# Designing a minibinder against a bacterial TusA-related sulfurtransferase

Target sequence: MSEVLEFDEQVDITDKVCPLTFVTAKVAIEELDDGQVLAIRMNDGEPVQNVPRSFKEDGHKILKLNDNEDGTYTLFVRKVEE

Starting minibinder: DRERVIERFLRLLRAKSPKFGRRFERRFYRIVEEGGLSEGDLERILEAARETDDEDEAVEVAEEVVDNEKHRLEIIVALIILLKARKRQ

A model of the two together, with the target as the first chain:
Amino acid sequence: MSEVLEFDEQVDITDKVCPLTFVTAKVAIEELDDGQVLAIRMNDGEPVQNVPRSFKEDGHKILKLNDNEDGTYTLFVRKVEE
Amino acid sequence: DRERVIERFLRLLRAKSPKFGRRFERRFYRIVEEGGLSEGDLERILEAARETDDEDEAVEVAEEVVDNEKHRLEIIVALIILLKARKRQ
Repeated sequence: MSEVLEFDEQVDITDKVCPLTFVTAKVAIEELDDGQVLAIRMNDGEPVQNVPRSFKEDGHKILKLNDNEDGTYTLFVRKVEE
Repeated sequence: DRERVIERFLRLLRAKSPKFGRRFERRFYRIVEEGGLSEGDLERILEAARETDDEDEAVEVAEEVVDNEKHRLEIIVALIILLKARKRQ
């Protein structure tokens, strides 16, 4: 059973191509406060591996990567202030 | 010189997005040093920071000036934050 976490903001990058996939999501999280959660909907494929890794490298906390079962995934990321 | 251009860019960023601007300062200095960005490269970034009208332009400037992929993404993010701030006025 897929479980959807609560989130404070959401962004959909399924209509973007690299690098705007990463950039759109990163801009969205910069507008959040520490501890808030961003939900990011993305296409299957490279984004599913690369976007979570990029946010982890920035020091944010990966909470869950949910398979939406429609060819997309939703990543839940908690903003961590530096 | 390069330092003056760097400070102008960071000042603009802090004015439009204070939290991000403060956090980005050390990263920007690292990007410039590790990427070997010239004064001309920095002038291009500052010009884009002031004038870029859409996200594709921000990507193009960063791809032209910055070789390192991760540095490039960080610069594009900064440019788009500034672009969005201009549109929100």

All structures and outcomes here are model predictions, so experiments might show different effects on binding.

## The Pro19 and Leu20 patch and the acidic edge

Val59Ala + Ala62Val is disfavored by the calculation. In the binder's fourth helix, Val59 rests against target Pro19 and Leu20, and the shorter alanine reaches neither. Position 62 stays off the target with either side chain, so the lost hydrophobic contact is the likelier cost.

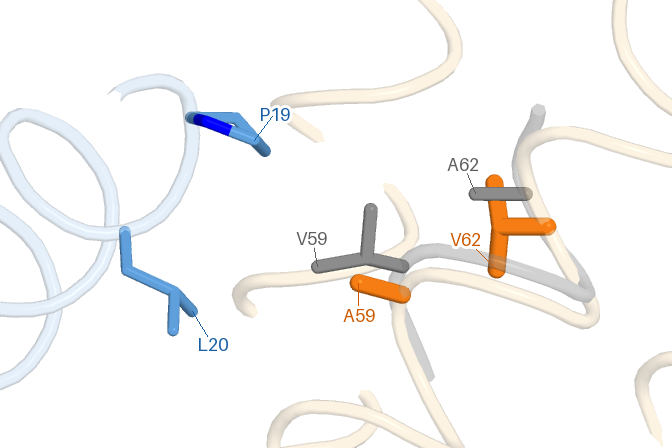
Val59Ala + Ala62Val beside target Pro19 and Leu20, with old side chains in gray, new ones in orange and target residues in blue. In every panel, a dashed line is a polar contact in that particular model; the description keeps to bonds found in a majority of the models.

Lys19Arg + Gly35Glu + Arg72Val is predicted to diminish binding. In the binder's second helix, Arg19 keeps the lysine's salt bridge to target Asp33 and adds one to Glu81. Positions 35 and 72 have no lasting hold on the target before or after, so the contacts do not explain the decline.

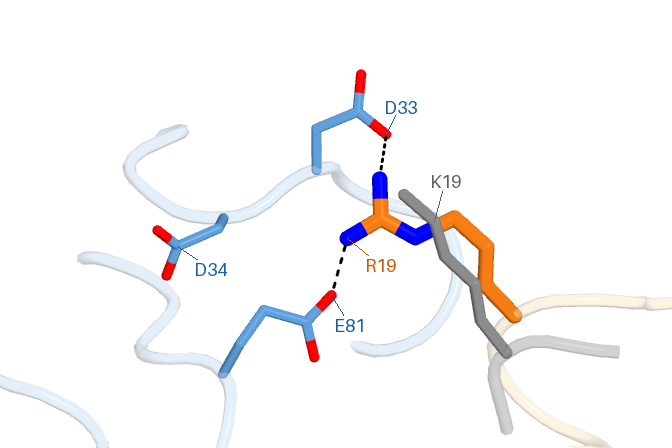
Lys19Arg with target Asp33, Asp34 and Glu81.

Glu55Asp + Val59Ala + Lys84Met is strongly disfavored by the calculation, which cannot place this variant reliably on the target. In the starting design, Glu55 pairs with target Lys16 and leans on Leu20, Val59 covers Pro19 and Leu20, and Lys84, in the fifth helix, lies over Val27 and pairs with Glu31. Disturbing these separate footholds together may be too much.

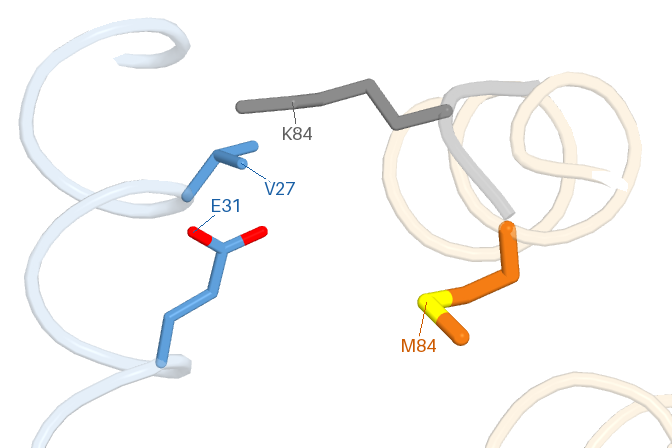
Lys84Met, laid onto the earlier design's pose, with target Val27 and Glu31.

Val59Lys + Lys70Gly + Leu73Tyr is expected to reduce affinity sharply. Binder Lys59 still meets target Pro19 but gives up Leu20, and brings a charge to a nonpolar patch. In the fifth helix, the bulkier Tyr73 sits against Pro19, whereas leucine meets target Phe22. Position 70 is off the target, although glycine could weaken the helix.

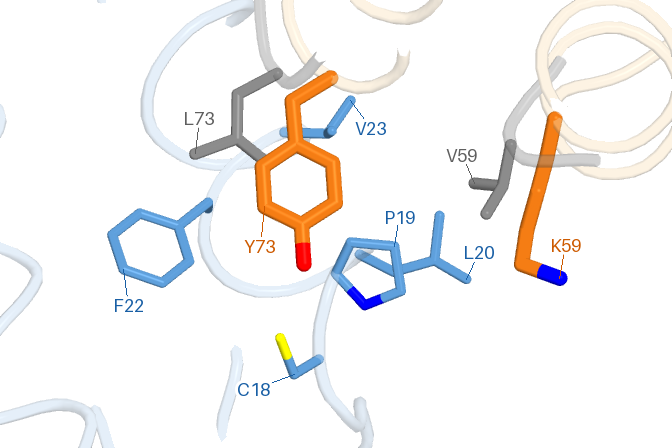
Leu73Tyr + Val59Lys with target Cys18, Pro19, Leu20, Phe22 and Val23.

Arg23Ile + Glu55Gln + Asp56Ile is inferior by the score. Arg23, in the binder's second helix, bridges to target Glu30 and Glu81, and isoleucine holds neither. Gln55 loses the pairing with target Lys16 and only grazes Leu20, as position 56 does before and after. Binder Lys19 gains a hydrogen bond to the target's Leu32 backbone, but that apparently cannot offset the lost charge pairs.

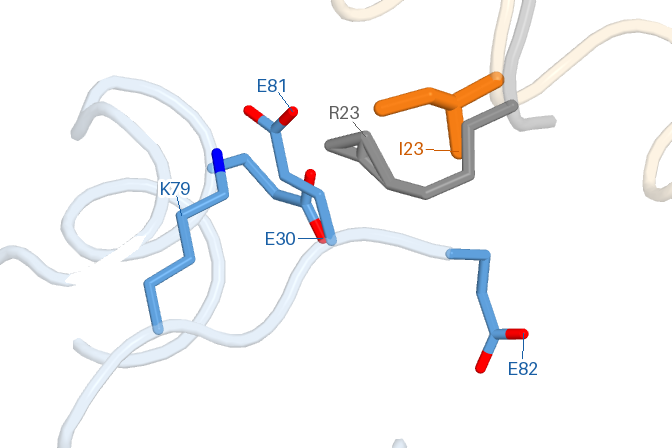
Arg23Ile with target Glu30, Lys79, Glu81 and Glu82.

Lys19Arg + Ile80Val is predicted to boost binding, and becomes the best design so far. Binder Arg19 retains the bridge to target Asp33 and adds a hydrogen bond to the Glu31 backbone, though it lies near the like-charged Lys79. Val80, in the fifth helix, covers target Val23 and Val27 as isoleucine does. Arginine's extra hydrogen-bonding capacity may help, but it also appears in an earlier, inferior variant, so neither replacement can be credited alone.

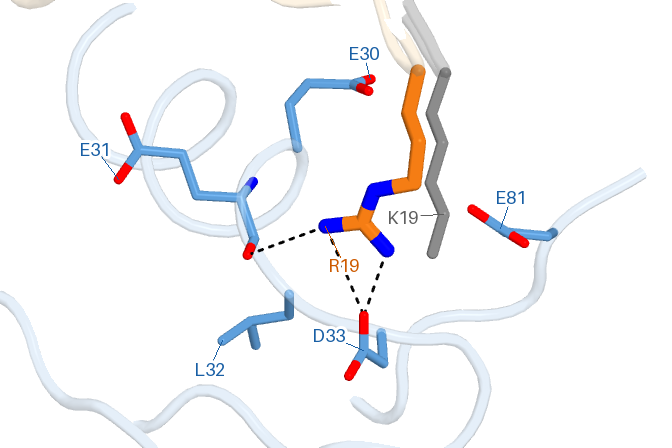
Lys19Arg with target Glu30, Glu31, Leu32, Asp33 and Glu81.

## The helical face around Val23 and its borders

Phe20Ile + Val77Trp + Arg88Ile is predicted to be harmful. Binder Ile20 keeps the phenylalanine's contact with target Glu30, but Ile88 loses the bridge to Glu31. Trp77 leaves target Val23 for Lys26, Val27 and Glu30, and hydrogen-bonds to the Lys26 backbone. Meanwhile binder Leu73 slips from Phe22 and Lys26 to Pro19, and Arg19 lets go of Asp33, suggesting that the large ring disturbs the surrounding fit.

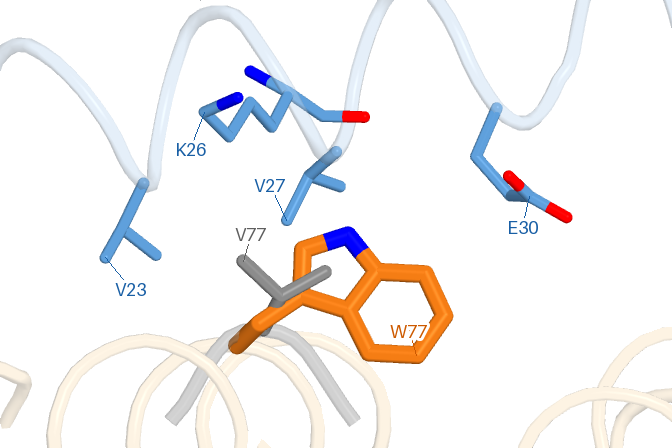
Val77Trp with target Val23, Lys26, Val27 and Glu30.

Glu39Val + Glu51Tyr + Ile76Leu is predicted to be harmless but brings no clear gain, so it is not kept. Positions 39 and 51, in the binder's third helix, stay clear of the target. Leu76 meets target Val23 just as the similarly sized isoleucine does.

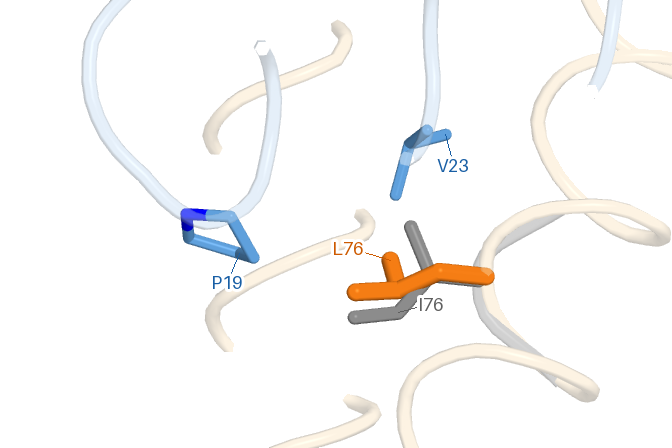
Ile76Leu with target Pro19 and Val23.

The calculation disfavors Arg23Gln + Asp56Ser + Val77Thr. Neutral Gln23 only brushes target Glu30 and Glu81, where arginine forms salt bridges, and Ser56 loses a faint touch on Leu20. Thr77 has valine's shape but carries a hydroxyl, and its contact with target Val23 becomes marginal. Both charge pairing and nonpolar contact seem to suffer, even though binder Arg19 picks up Glu81.

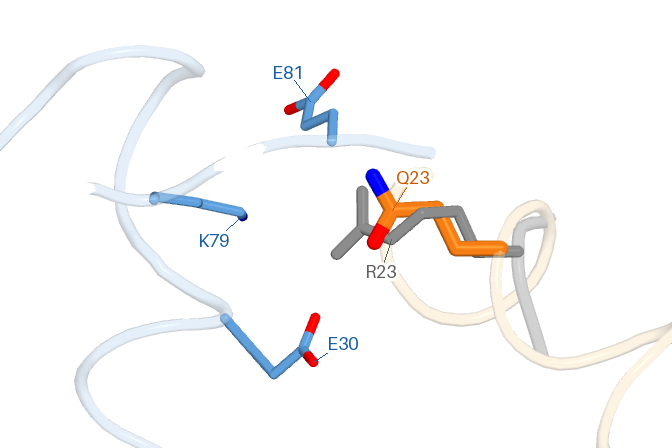
Arg23Gln with target Glu30, Lys79 and Glu81.

Ser17Asn + Ala58Met + Leu73Val is superior by the score and is carried forward as the best design so far. Binder positions 17, in a loop, and 58, in the fourth helix, do not engage the target before or after. Val73 preserves the leucine's contacts with target Phe22 and Lys26, while binder Arg19 gains a bridge to Glu81. The smaller valine may let the binder settle better, but the three replacements are not tested separately.

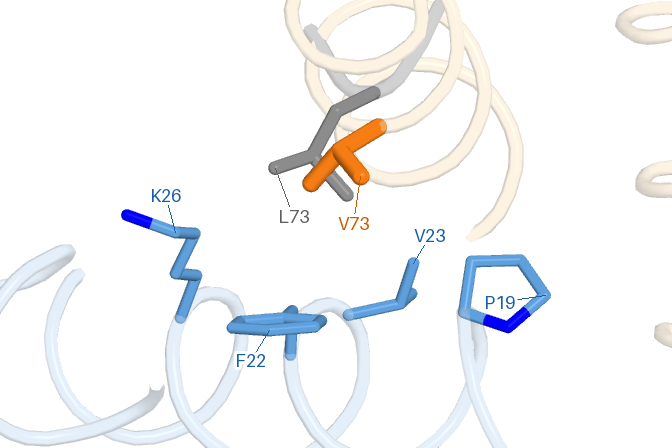
Leu73Val with target Pro19, Phe22, Val23 and Lys26.

With Ala15Gly + Lys70Arg + Leu83Met, predicted binding is essentially unchanged, and the variant is set aside. Binder Arg70 reaches target Glu57 and Asp58, forming salt bridges that lysine lacks, while positions 15 and 83 remain off the interface. Binder Val80 loses target Val23, however, and Lys84 loses Val27, so gains and losses may cancel.

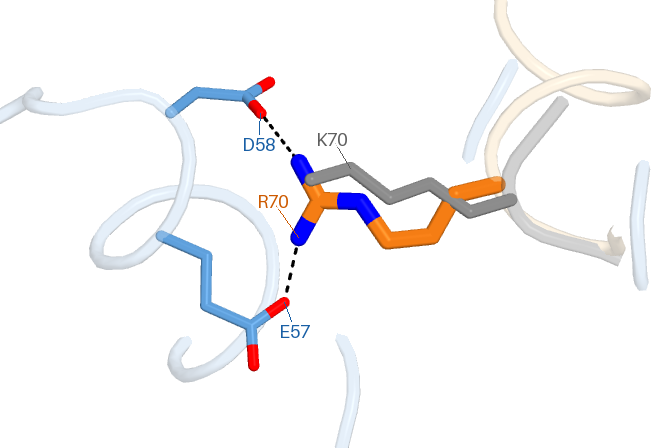
Lys70Arg with target Glu57 and Asp58.

Glu69Met + Lys70Arg + Ile76Leu is far inferior by the score. Binder Leu76 still meets target Val23, and neither 69 nor 70 holds the target, but the binder shifts and Arg19 loses its links to the Leu32 backbone and Glu81. The other two replacements each appear in a neutral variant, which casts suspicion on Glu69Met without isolating it.

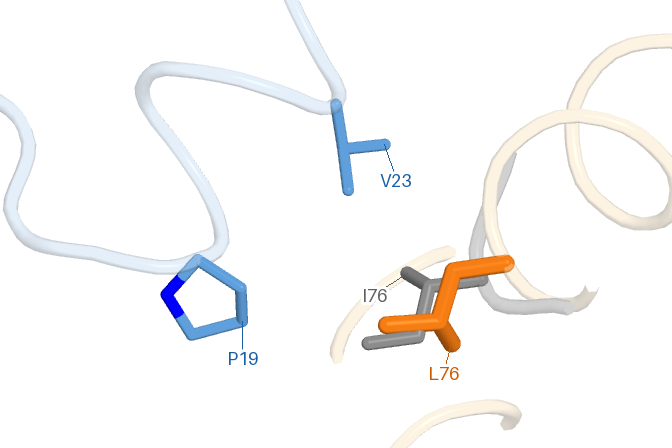
Ile76Leu with target Pro19 and Val23.

Arg23Tyr + Glu55Asp + Val73Glu is predicted to be very harmful. Binder Tyr23 abandons the bridges to target Glu30 and Glu81, while Asp55 keeps the contact with Leu20. Glu73 merely skims Phe22 and Val23, where valine sits against Phe22 and Lys26. A carboxylate probably suits this largely nonpolar surface poorly.

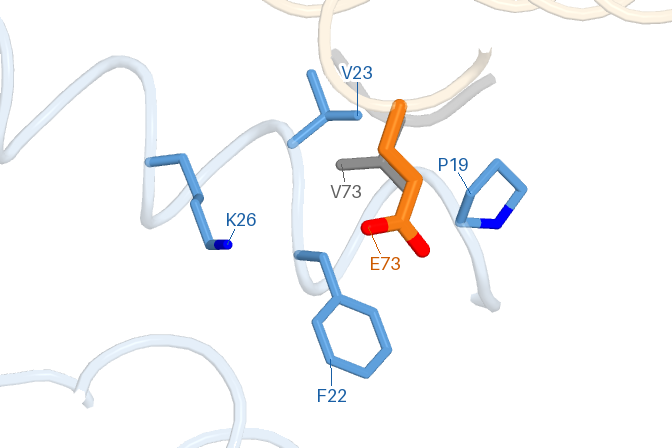
Val73Glu with target Pro19, Phe22, Val23 and Lys26.

## Around Glu30 and Phe22

Phe20Met + Glu55Gln + Ile81Arg is predicted to diminish binding greatly. Binder Arg81 keeps the isoleucine's contacts with target Val27 and Glu30 and even adds a salt bridge to Glu30. But Met20 loses Glu30, Gln55 loosens on Leu20, and Arg19 drops its hydrogen bond to the Leu32 backbone. The new bridge may be of little value where binder Arg23 already serves the same carboxylate.

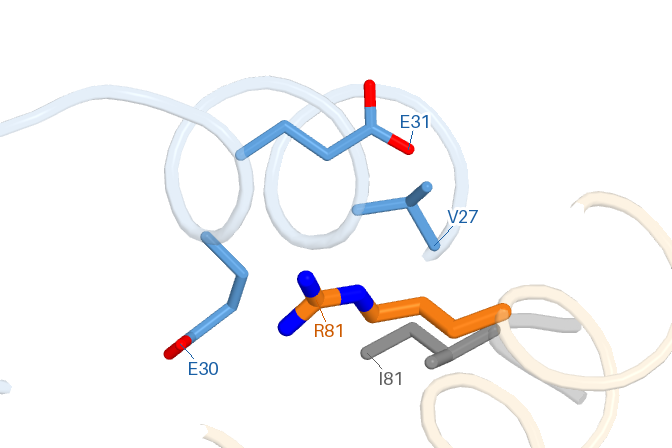
Ile81Arg with target Val27, Glu30 and Glu31.

Phe20Tyr + Lys84Gly is expected to reduce affinity. Binder Tyr20 lies against target Glu30 as phenylalanine does, but Gly84 has no side chain to cover Val27, and Arg19 again loses the Leu32 backbone. Removing the lysine's long aliphatic stem, and putting glycine in a helix, is a plausible cause.

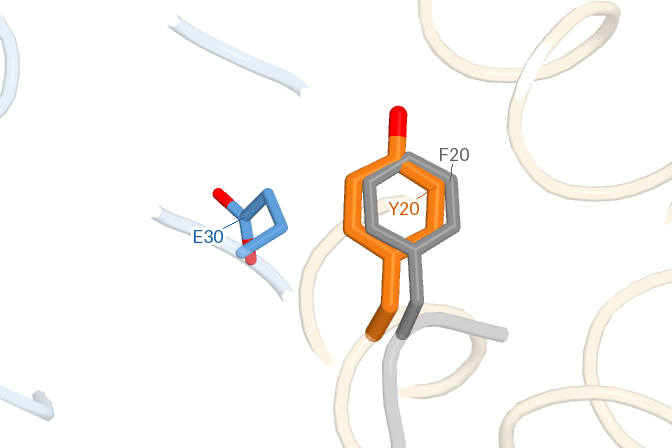
Phe20Tyr with target Glu30.

Glu63Gln + Glu69Met is heavily disfavored by the calculation. Neither binder glutamate holds the target, whereas Gln63 grazes Pro19 and Met69 settles against Cys18 and Phe22. Across the interface, binder Arg19 gains contact with Glu81 but loses its bond to the Leu32 backbone. The contacts hardly account for so large a drop, though both variants containing Met69 fare very poorly.

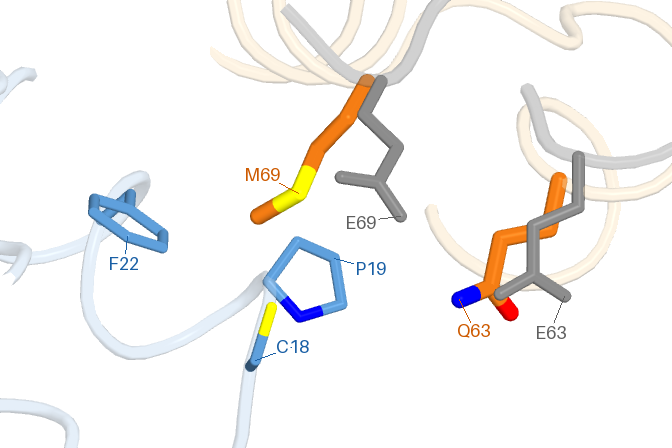
Glu69Met + Glu63Gln with target Cys18, Pro19 and Phe22.

Arg19Ser + Val77Phe is inferior by the score. Binder Ser19 forfeits the bridges to target Asp33 and Glu81 and the backbone hydrogen bonds to Glu30 and Leu32. Phe77, like tryptophan, trades Val23 for Glu30. Binder Arg23 also loses Glu81 and Ile81 loses Glu30, and a new bridge from binder Glu74 to target Lys26 apparently does not compensate.

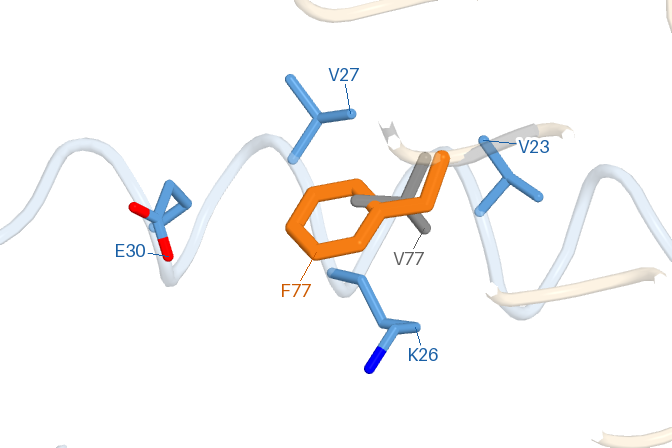
Val77Phe with target Val23, Lys26, Val27 and Glu30.

## What the target wants

The best design overall carries Ser17Asn + Lys19Arg + Ala58Met + Leu73Val + Ile80Val. It is far superior to the start by the score, with a confidently modelled interface.

Final sequence: DRERVIERFLRLLRAKNPRFGRRFERRFYRIVEEGGLSEGDLERILEAARETDDEDEMVEVAEEVVDNEKHRVEIIVALVILLKARKRQ

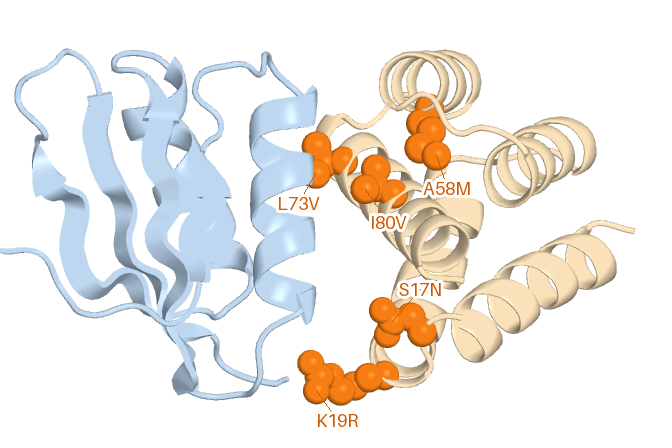
The whole final complex, with the target in pale blue, the binder in pale orange and side chains that differ from the start as orange spheres.

The predictions favor compact aliphatic side chains along the target's helical face. Binder Val73, Ile76, Val77, Val80 and Ile81 cover the stretch from target Phe22 to Glu30, with leucine apparently tolerated at 76. Binder Val59 caps target Pro19 and Leu20, Glu55 leans on Leu20, Phe20 lies against Glu30, and the stem of Lys84 covers Val27.

Along the acidic edge, they favor long, positive side chains. Binder Arg19 reaches target Asp33, Glu81 and the nearby backbone, Arg23 pairs with Glu30 and Glu81, Arg27 with Glu82, and Arg88 with Glu31.

Because every variant combines replacements, the cautions are inferences. The predictions argue against uncharged residues at binder positions 19 and 23, aromatic or polar ones at 73 and 77, alanine or lysine at 59, methionine at 69, and giving up Glu55 or Lys84. New contacts at the margins tend not to pay when they come with the loss of the central nonpolar fit or the arginine network.